# Side-chain substitutions in a nanobody against a YHS domain protein

The target was "Protein containing YHS domain protein", possibly a single domain of it: MSGTTGQRDRQMPGMTIGVMGSAGGDITAEVREQAYRLGEEIARRGLVLLTGACPGIPQESVKGASAHGGLVVGISPALDFAEHVQRYHSPTRGYNAIVYTGSGLMGREIENIRSSDAVVFISGRVGTLGEFAIAYDEGNIIGLLRGSGGITDHLPEIIQKLAKRTRAIVCIDDDPIGLLDQLEKVYRERERPQQLKLLTQHNPDGVEEGNGGQADAVQGQPA

The starting nanobody, numbered sequentially rather than by an antibody scheme, was: EVQLVESGGGLVQPGGSLRLSCAASGRSLIYDTLAWYRQAPGKGRELVAGINLDGSTKYADSVKGRFTISRDNAKNTLYLQMNSLRPEDTAVYYCAATTLIMIDLEYISEELLDYWGQGTLVTVSS

Structure prediction before any mutation:
Amino acid sequence: MSGTTGQRDRQMPGMTIGVMGSAGGDITAEVREQAYRLGEEIARRGLVLLTGACPGIPQESVKGASAHGGLVVGISPALDFAEHVQRYHSPTRGYNAIVYTGSGLMGREIENIRSSDAVVFISGRVGTLGEFAIAYDEGNIIGLLRGSGGITDHLPEIIQKLAKRTRAIVCIDDDPIGLLDQLEKVYRERERPQQLKLLTQHNPDGVEEGNGGQADAVQGQPA
Amino acid sequence: EVQLVESGGGLVQPGGSLRLSCAASGRSLIYDTLAWYRQAPGKGRELVAGINLDGSTKYADSVKGRFTISRDNAKNTLYLQMNSLRPEDTAVYYCAATTLIMIDLEYISEELLDYWGQGTLVTVSS
């Protein structure tokens, strides 16, 4: 008997949404609520929430997702739990798992972005601009929550002026629900067909080392 | 409410020229990805040309060198200049838009375009 629609026939990971934004500073209650609603809807749709395991906007999305039983993963700059808590003072609440990279704050951004199928930017300052530049250059599906302030509201103008060709597609919406609709649509139309094509010649359990015929077939063959 | 209205279609002799316009209302298209599609009788829609927010363009091979897409952000209008028209260019021409920013127009597709005009007929015949 089939269970939930999100558990059936899983030959690849579920669509993963990375959420980026200010780790602190003057984040308005309104923007916090939007981040919370985004996390809530990610969970409601059975998508995976990924963050840099940092406070602020990312943690607001975690609160929304975890309150609705979402699958939440954090990519920590720290080597282990002790460093995560004691050196970085990073959140622990609401995560199903935290990956300890040891890559440091900036190094972890690459793992975070490459592990996301789509990356959402909310508000933010220079650090968020750096994350955007990586996602843009990597050709990601990018979401911008319009009206969230900070660098995010300026990114369309920056793109227009810089004229660098990439595979990136940028979705813009002032509503987290509408933004997710656009991200999923682009994912289905652009990425999913390519992923399915790659899977046609792939063993979803991988290929085990050394499991095949043997060079000494004259003496016999493995059972 | 976003509306796209095409104009400029008509009957033209082979080798002639037409300029299509697409006026948008309800929202500025300054950051949008814009395109012209066409549909010949009995065929599906096909991309004719696309233009992104930085002015980069893409053309179908069949129209390259003959057609020019352009935009006037101040007038909120998309254009298609069609020169050296051939009978096989006969089709209903549609303008389309999306709020998606597509930097590499290789990935433009009918499914990603959210707003469409009603179309304007271009007939190329003697």

All structures and outcomes here were predicted computationally, and none has been checked by experiment.

## CDR3 along the target's strand, loop and helix

The first trial, L112M in CDR3, gave a large predicted loss. The binder's leucine had rested against V186 and E189 on a target helix, whereas the methionine variant could not be placed reliably on the target. A branched side chain may fit this surface better than a flexible one, but there were no dependable new contacts to confirm that.

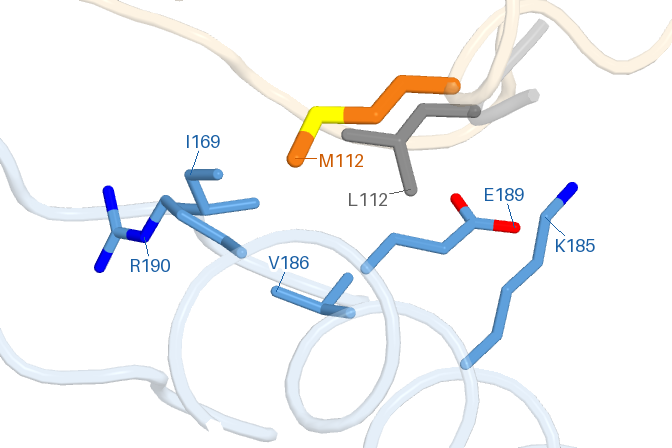
L112M is shown near target V186 and E189, with the old side chain in gray, the new one in orange and target residues in blue. Only one of the repeated predictions is pictured each time, with dashes for its possible hydrogen bonds; the discussion ignores those that don't recur across predictions.

Predicted binding was also far weaker with D104W. The binder's aspartate had lain against target R165, with its backbone hydrogen-bonded to that of target T166. Tryptophan left the binding arrangement uncertain, perhaps because its large ring was hard to accommodate beside this loop. The starting design remained the current lead.

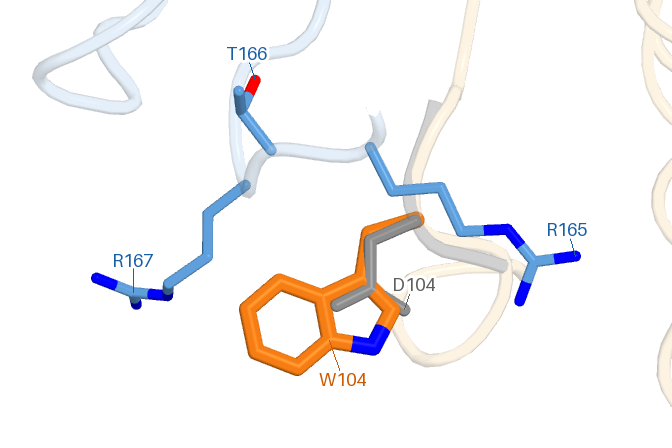
D104W is shown beside target R165, T166 and R167.

L100I produced a predicted gain and was carried forward. Leucine had touched target I169, C171 and V186, while isoleucine kept only C171. The binder's D54 also lost contact with target A163, and its D104 lost the backbone bond to target T166. Branching close to the backbone often suits an extended chain, which may have mattered beside a target strand, but the contacts did not explain the gain.

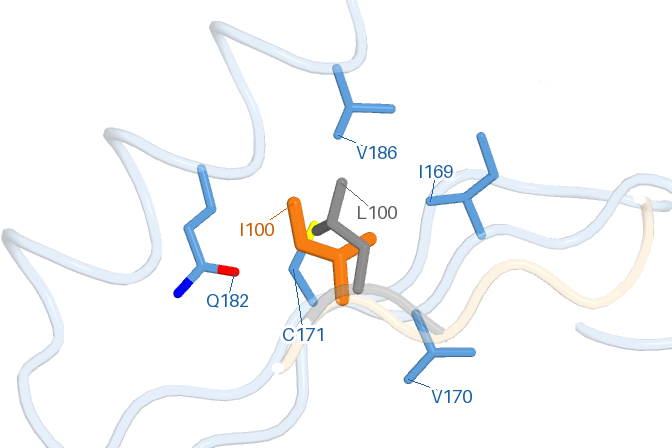
L100I is shown with target I169, C171 and V186.

## The helix around target Q160 and the edge of CDR3

Y31F, in CDR1, left predicted binding about the same, and the current lead kept its tyrosine. Both rings lay against target P156, E157 and Q160. This suggested that the aromatic face provided the useful contact and that the hydroxyl added little.

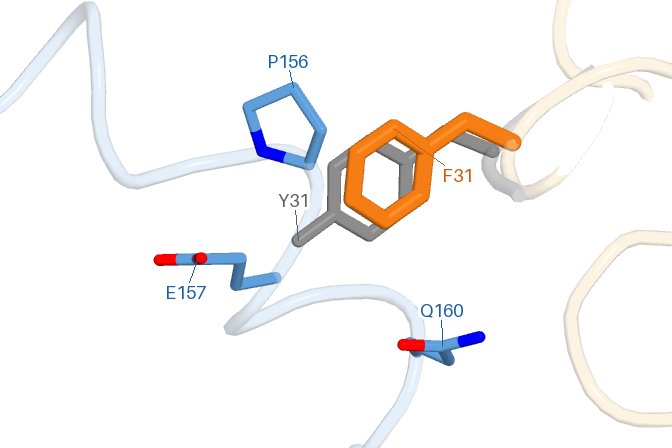
Y31F is shown against target P156, E157 and Q160.

In CDR2, D54Q was expected to enhance affinity, and it joined L100I in the current lead. Aspartate had only grazed target Q160. Glutamine settled against that residue and formed hydrogen bonds to target Y136 and to the backbone of target I159 and L162. It is longer than aspartate, and its amide can donate hydrogen bonds to backbone carbonyls, which a charged carboxylate cannot do. That combination of reach and chemistry probably accounted for the gain.

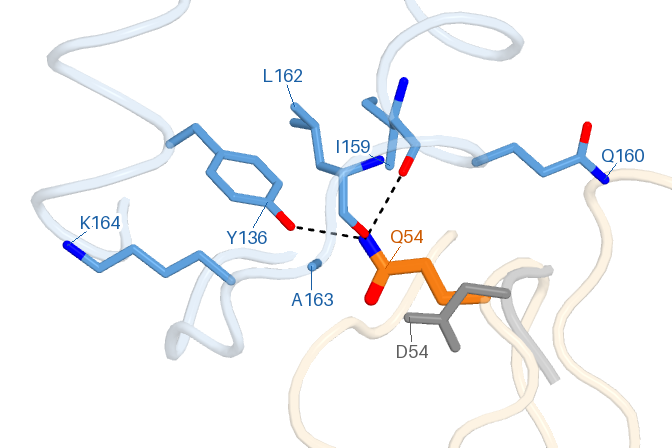
D54Q is shown among target Y136, I159, Q160 and L162.

The CDR3 substitution S109R made no appreciable difference to predicted binding and was not kept. Serine and arginine alike merely brushed target E189. No salt bridge formed, a reminder that placing opposite charges near each other does not ensure that they pair.

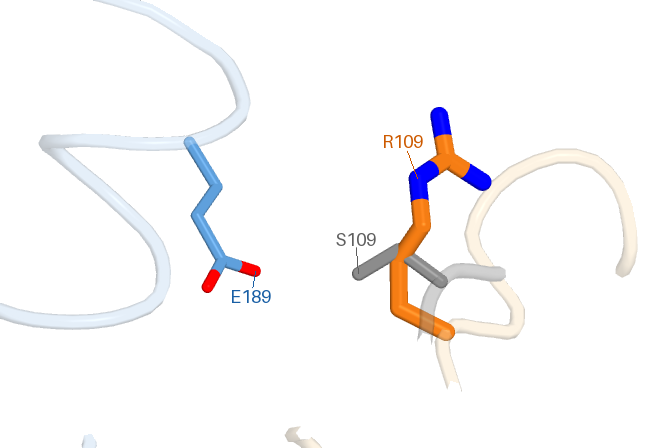
S109R is shown near target E189.

Q54W was expected to hurt, so glutamine stayed. Tryptophan lay against target I159, Q160 and R165 and hydrogen-bonded to the backbone of I159 and Q160, but it gave up the bonds to target Y136 and L162. Elsewhere, the binder's T99 and I101 gained contacts, while its L53 lost target I159, and its I103 and E111 lost their backbone bonds to target A168 and K185, respectively. The bulky ring appeared to shift the interface at a cost that the new contacts did not repay.

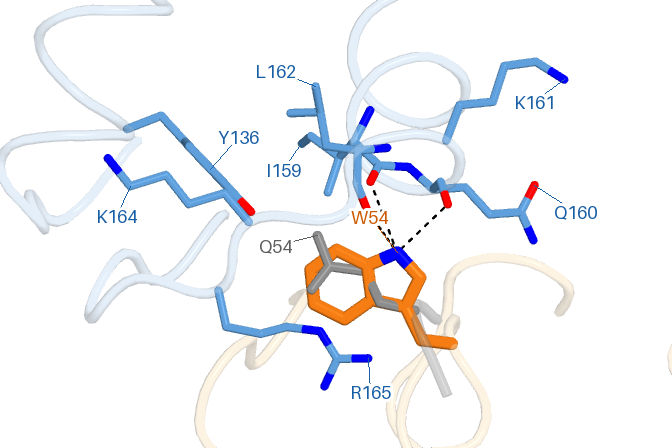
Q54W is shown with target Y136, I159, Q160 and R165.

## CDR3 at the hydrophobic patch and near target E189

I101F brought a large predicted loss and was set aside. The binder's isoleucine had nestled among target I159, V170 and I172, pairing its backbone with that of V170. Phenylalanine preserved all of this and also reached target P156, so the contacts alone did not account for the result. The rigid ring may simply have been a poorer shape for the patch.

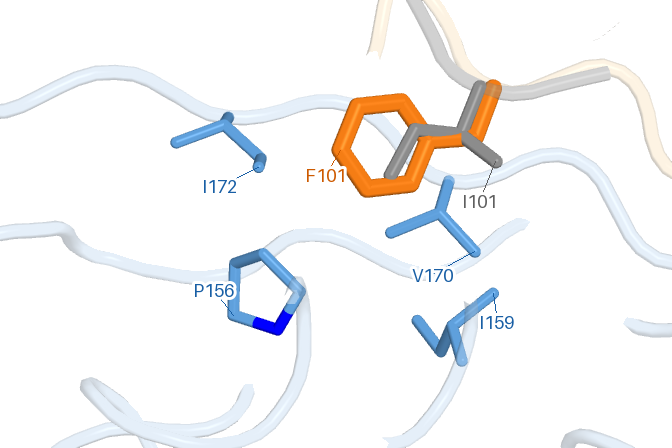
I101F is shown among target P156, I159, V170 and I172.

With S109Y/L112E, predicted binding was weaker, and neither substitution was retained. The new tyrosine leaned on target R190. Glutamate formed a salt bridge with R190 but surrendered leucine's contacts with target K185 and V186, and it put a negative charge close to target E189. The binder's Y107 also lost its hydrogen bond to target R167. Together with L112M, this hinted at a preference for leucine, although the trial did not separate the two substitutions.

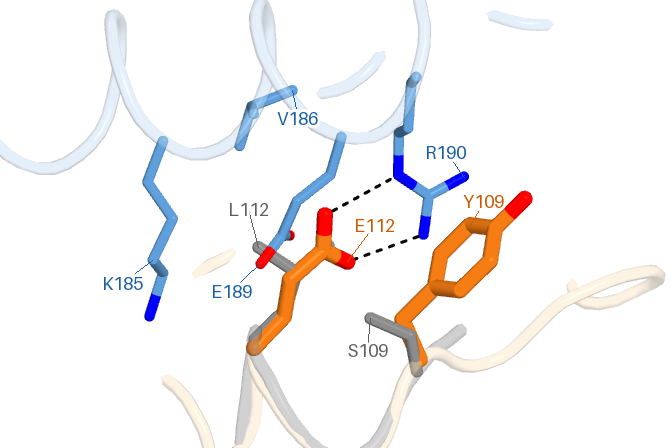
S109Y/L112E is shown beside target K185, V186, E189 and R190.

## CDR1 and CDR2 around target I159 and Q160

Y31D/Q54V was expected to reduce affinity sharply and was dropped. Aspartate made no lasting contact where the binder's ring had covered target P156, E157 and Q160. Valine touched target Q160 and A163 but could not supply glutamine's hydrogen bonds. The binder's I103 also lost its hold on target Y136 and its backbone bond to target A168. Either substitution, or both, could have caused the loss.

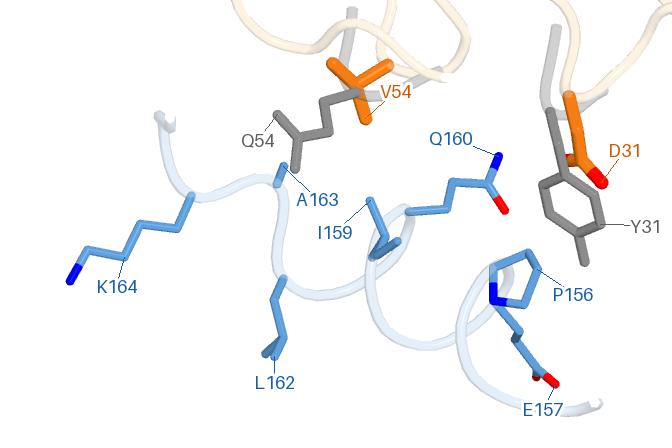
Y31D/Q54V is shown with target P156, E157, Q160 and A163.

At the same positions, Y31F/Q54H was predicted to be roughly neutral, leaving the current lead in place. Phenylalanine again preserved the ring contacts. Histidine still touched target Q160 and bonded to the backbone of target I159 and L162, though not to Y136. Among the residues tried at binder position 54, only glutamine and histidine bonded to both I159 and L162, so that pairing may have mattered more than the bond to Y136.

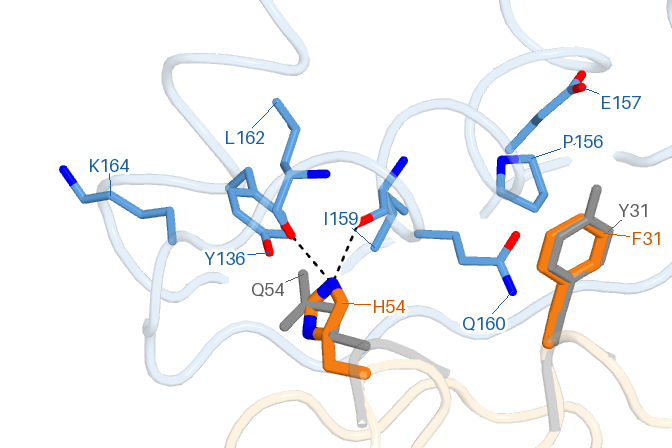
Y31F/Q54H is shown with target P156, I159, Q160 and L162.

L53I neither helped nor hurt in the predictions and was not adopted. Leucine had met target I159 and Q160, whereas isoleucine reached only Q160, which the binder's Y31 no longer touched. These small packing losses were apparently tolerable.

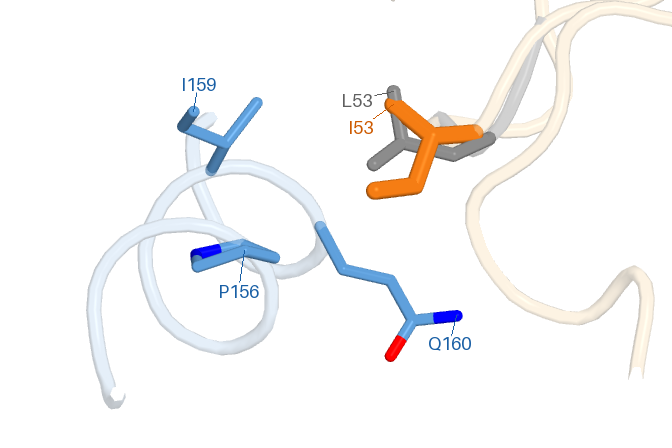
L53I is shown near target P156, I159 and Q160.

## Beside the target's strand and the R165 loop

T99G/M102I, in CDR3, yielded a predicted gain, and both substitutions entered the current lead. Threonine had made only glancing contact with target V170, I172 and Q182, and glycine stayed just within reach of V170 and I172. At binder position 102, both side chains skimmed target A168. Such faint contacts did not explain the improvement. The loop may have settled more comfortably, but neither substitution could be credited alone.

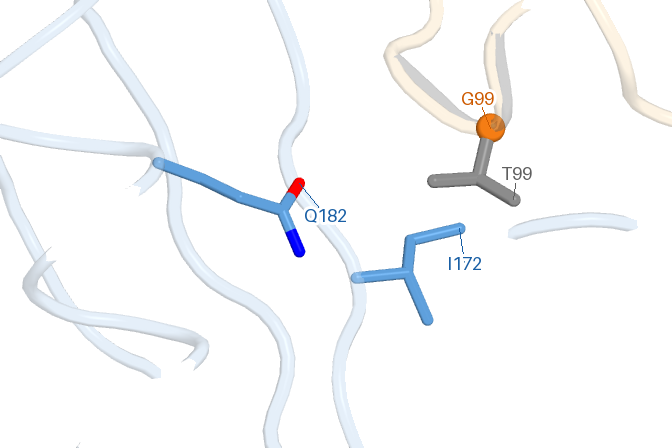
T99G is shown near target I172 and Q182.

Predicted binding held steady with S56T in CDR2, and serine was retained. The binder's serine had hydrogen-bonded to target R165, while threonine made no persistent contact with the target. That hydrogen bond therefore seemed to contribute little.

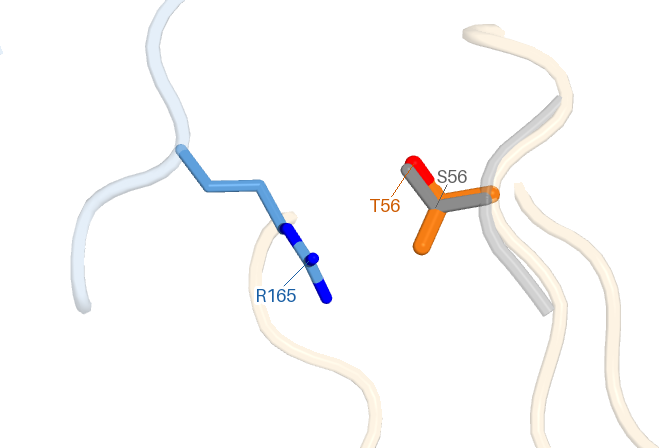
S56T is shown beside target R165.

A large predicted loss followed I100P/E111A, and the current lead stood. Its I100, which by then touched both C171 and V186 of the target, gave way to a proline that lay against target I172 and bonded to it through the backbone. Alanine removed a negative charge near target E189 and made a backbone bond to target K185. Meanwhile, the binder's Y31 moved from target E157 and Q160 toward I172, and its I101 lost target I159. Proline's constrained backbone may have displaced the loops, although it was never tested alone.

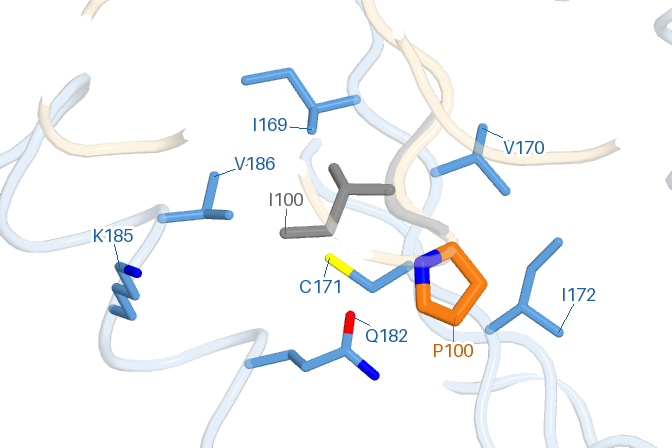
I100P is shown with target C171, I172 and V186.

Y31I/D104Y made predicted binding far weaker and was discarded. Isoleucine found no stable contact to replace those of the binder's aromatic ring. The new tyrosine rested on target R165 but lacked the backbone bond to target T166, which D104 had regained in the current lead. The binder's L53 also lost target I159, and its Q54 lost the bond to target Y136. The result echoed the trials containing Y31D and D104W, without showing which position mattered more.

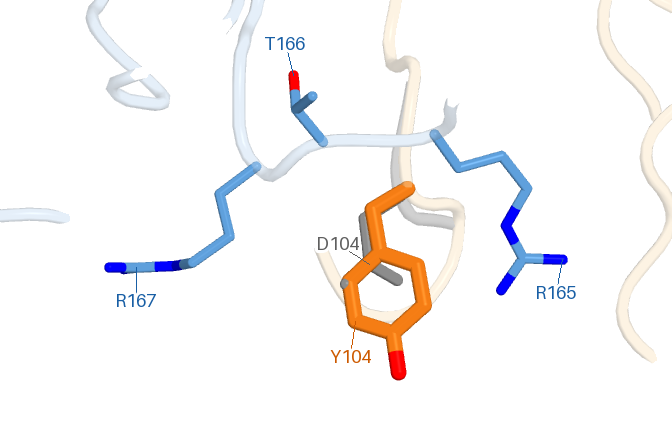
D104Y is shown beside target R165, T166 and R167.

G99N left expected affinity essentially unchanged, so glycine remained. Asparagine added a hydrogen bond to the backbone of target I172, which glycine had scarcely reached. The extra bond brought no evident benefit, but the trial indicated that binder position 99 did not strictly require glycine.

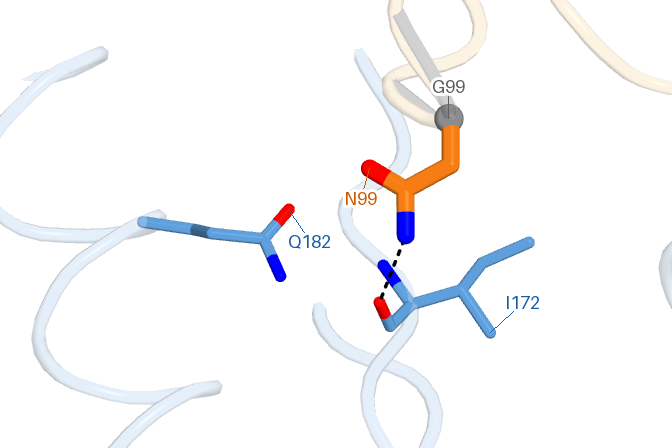
G99N is shown near target I172 and Q182.

## The interface as a whole

The best design carried D54Q/T99G/L100I/M102I, and its predicted binding was far stronger than that of the start, with a confidently modelled interface.

Its sequence was: EVQLVESGGGLVQPGGSLRLSCAASGRSLIYDTLAWYRQAPGKGRELVAGINLQGSTKYADSVKGRFTISRDNAKNTLYLQMNSLRPEDTAVYYCAATGIIIIDLEYISEELLDYWGQGTLVTVSS

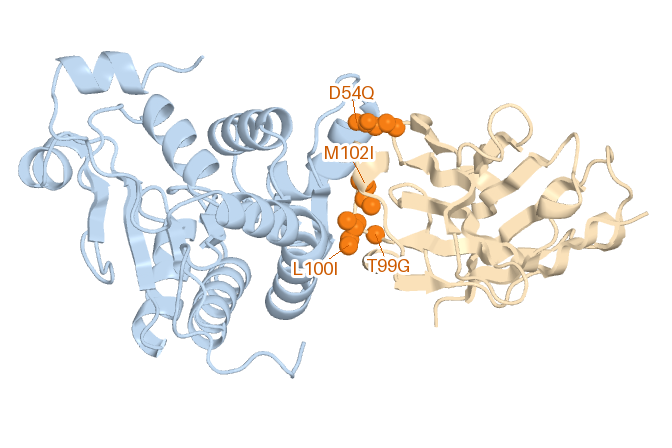
The final complex is shown with the target in pale blue, the binder in pale orange and the side chains that differ from the start as orange spheres.

The predictions favored a CDR3 that laid branched hydrophobic side chains along the target's strand, with I100 against target C171 and V186, and I101 among target I159, V170 and I172. Backbone hydrogen bonds tied the binder's I101, I103 and D104 to target V170, A168 and T166, respectively. Leucine was the preferred residue tried at binder position 112, against the helix bearing target V186. The binder's Y107 bonded to target R167 and its D114 formed a salt bridge with target K185, though neither was varied.

Around target Q160, the predictions favored an aromatic ring at binder position 31 and, at 54, a moderately sized hydrogen-bond donor able to reach the backbone of target I159 and L162. Binder positions 53, 56, 99 and 109 tolerated some change. The predictions argued against aromatic bulk at 101 or 104, tryptophan at 54 and methionine at 112. On the less direct evidence of paired substitutions, they also disfavored proline at 100, glutamate at 112 and removal of the ring at 31.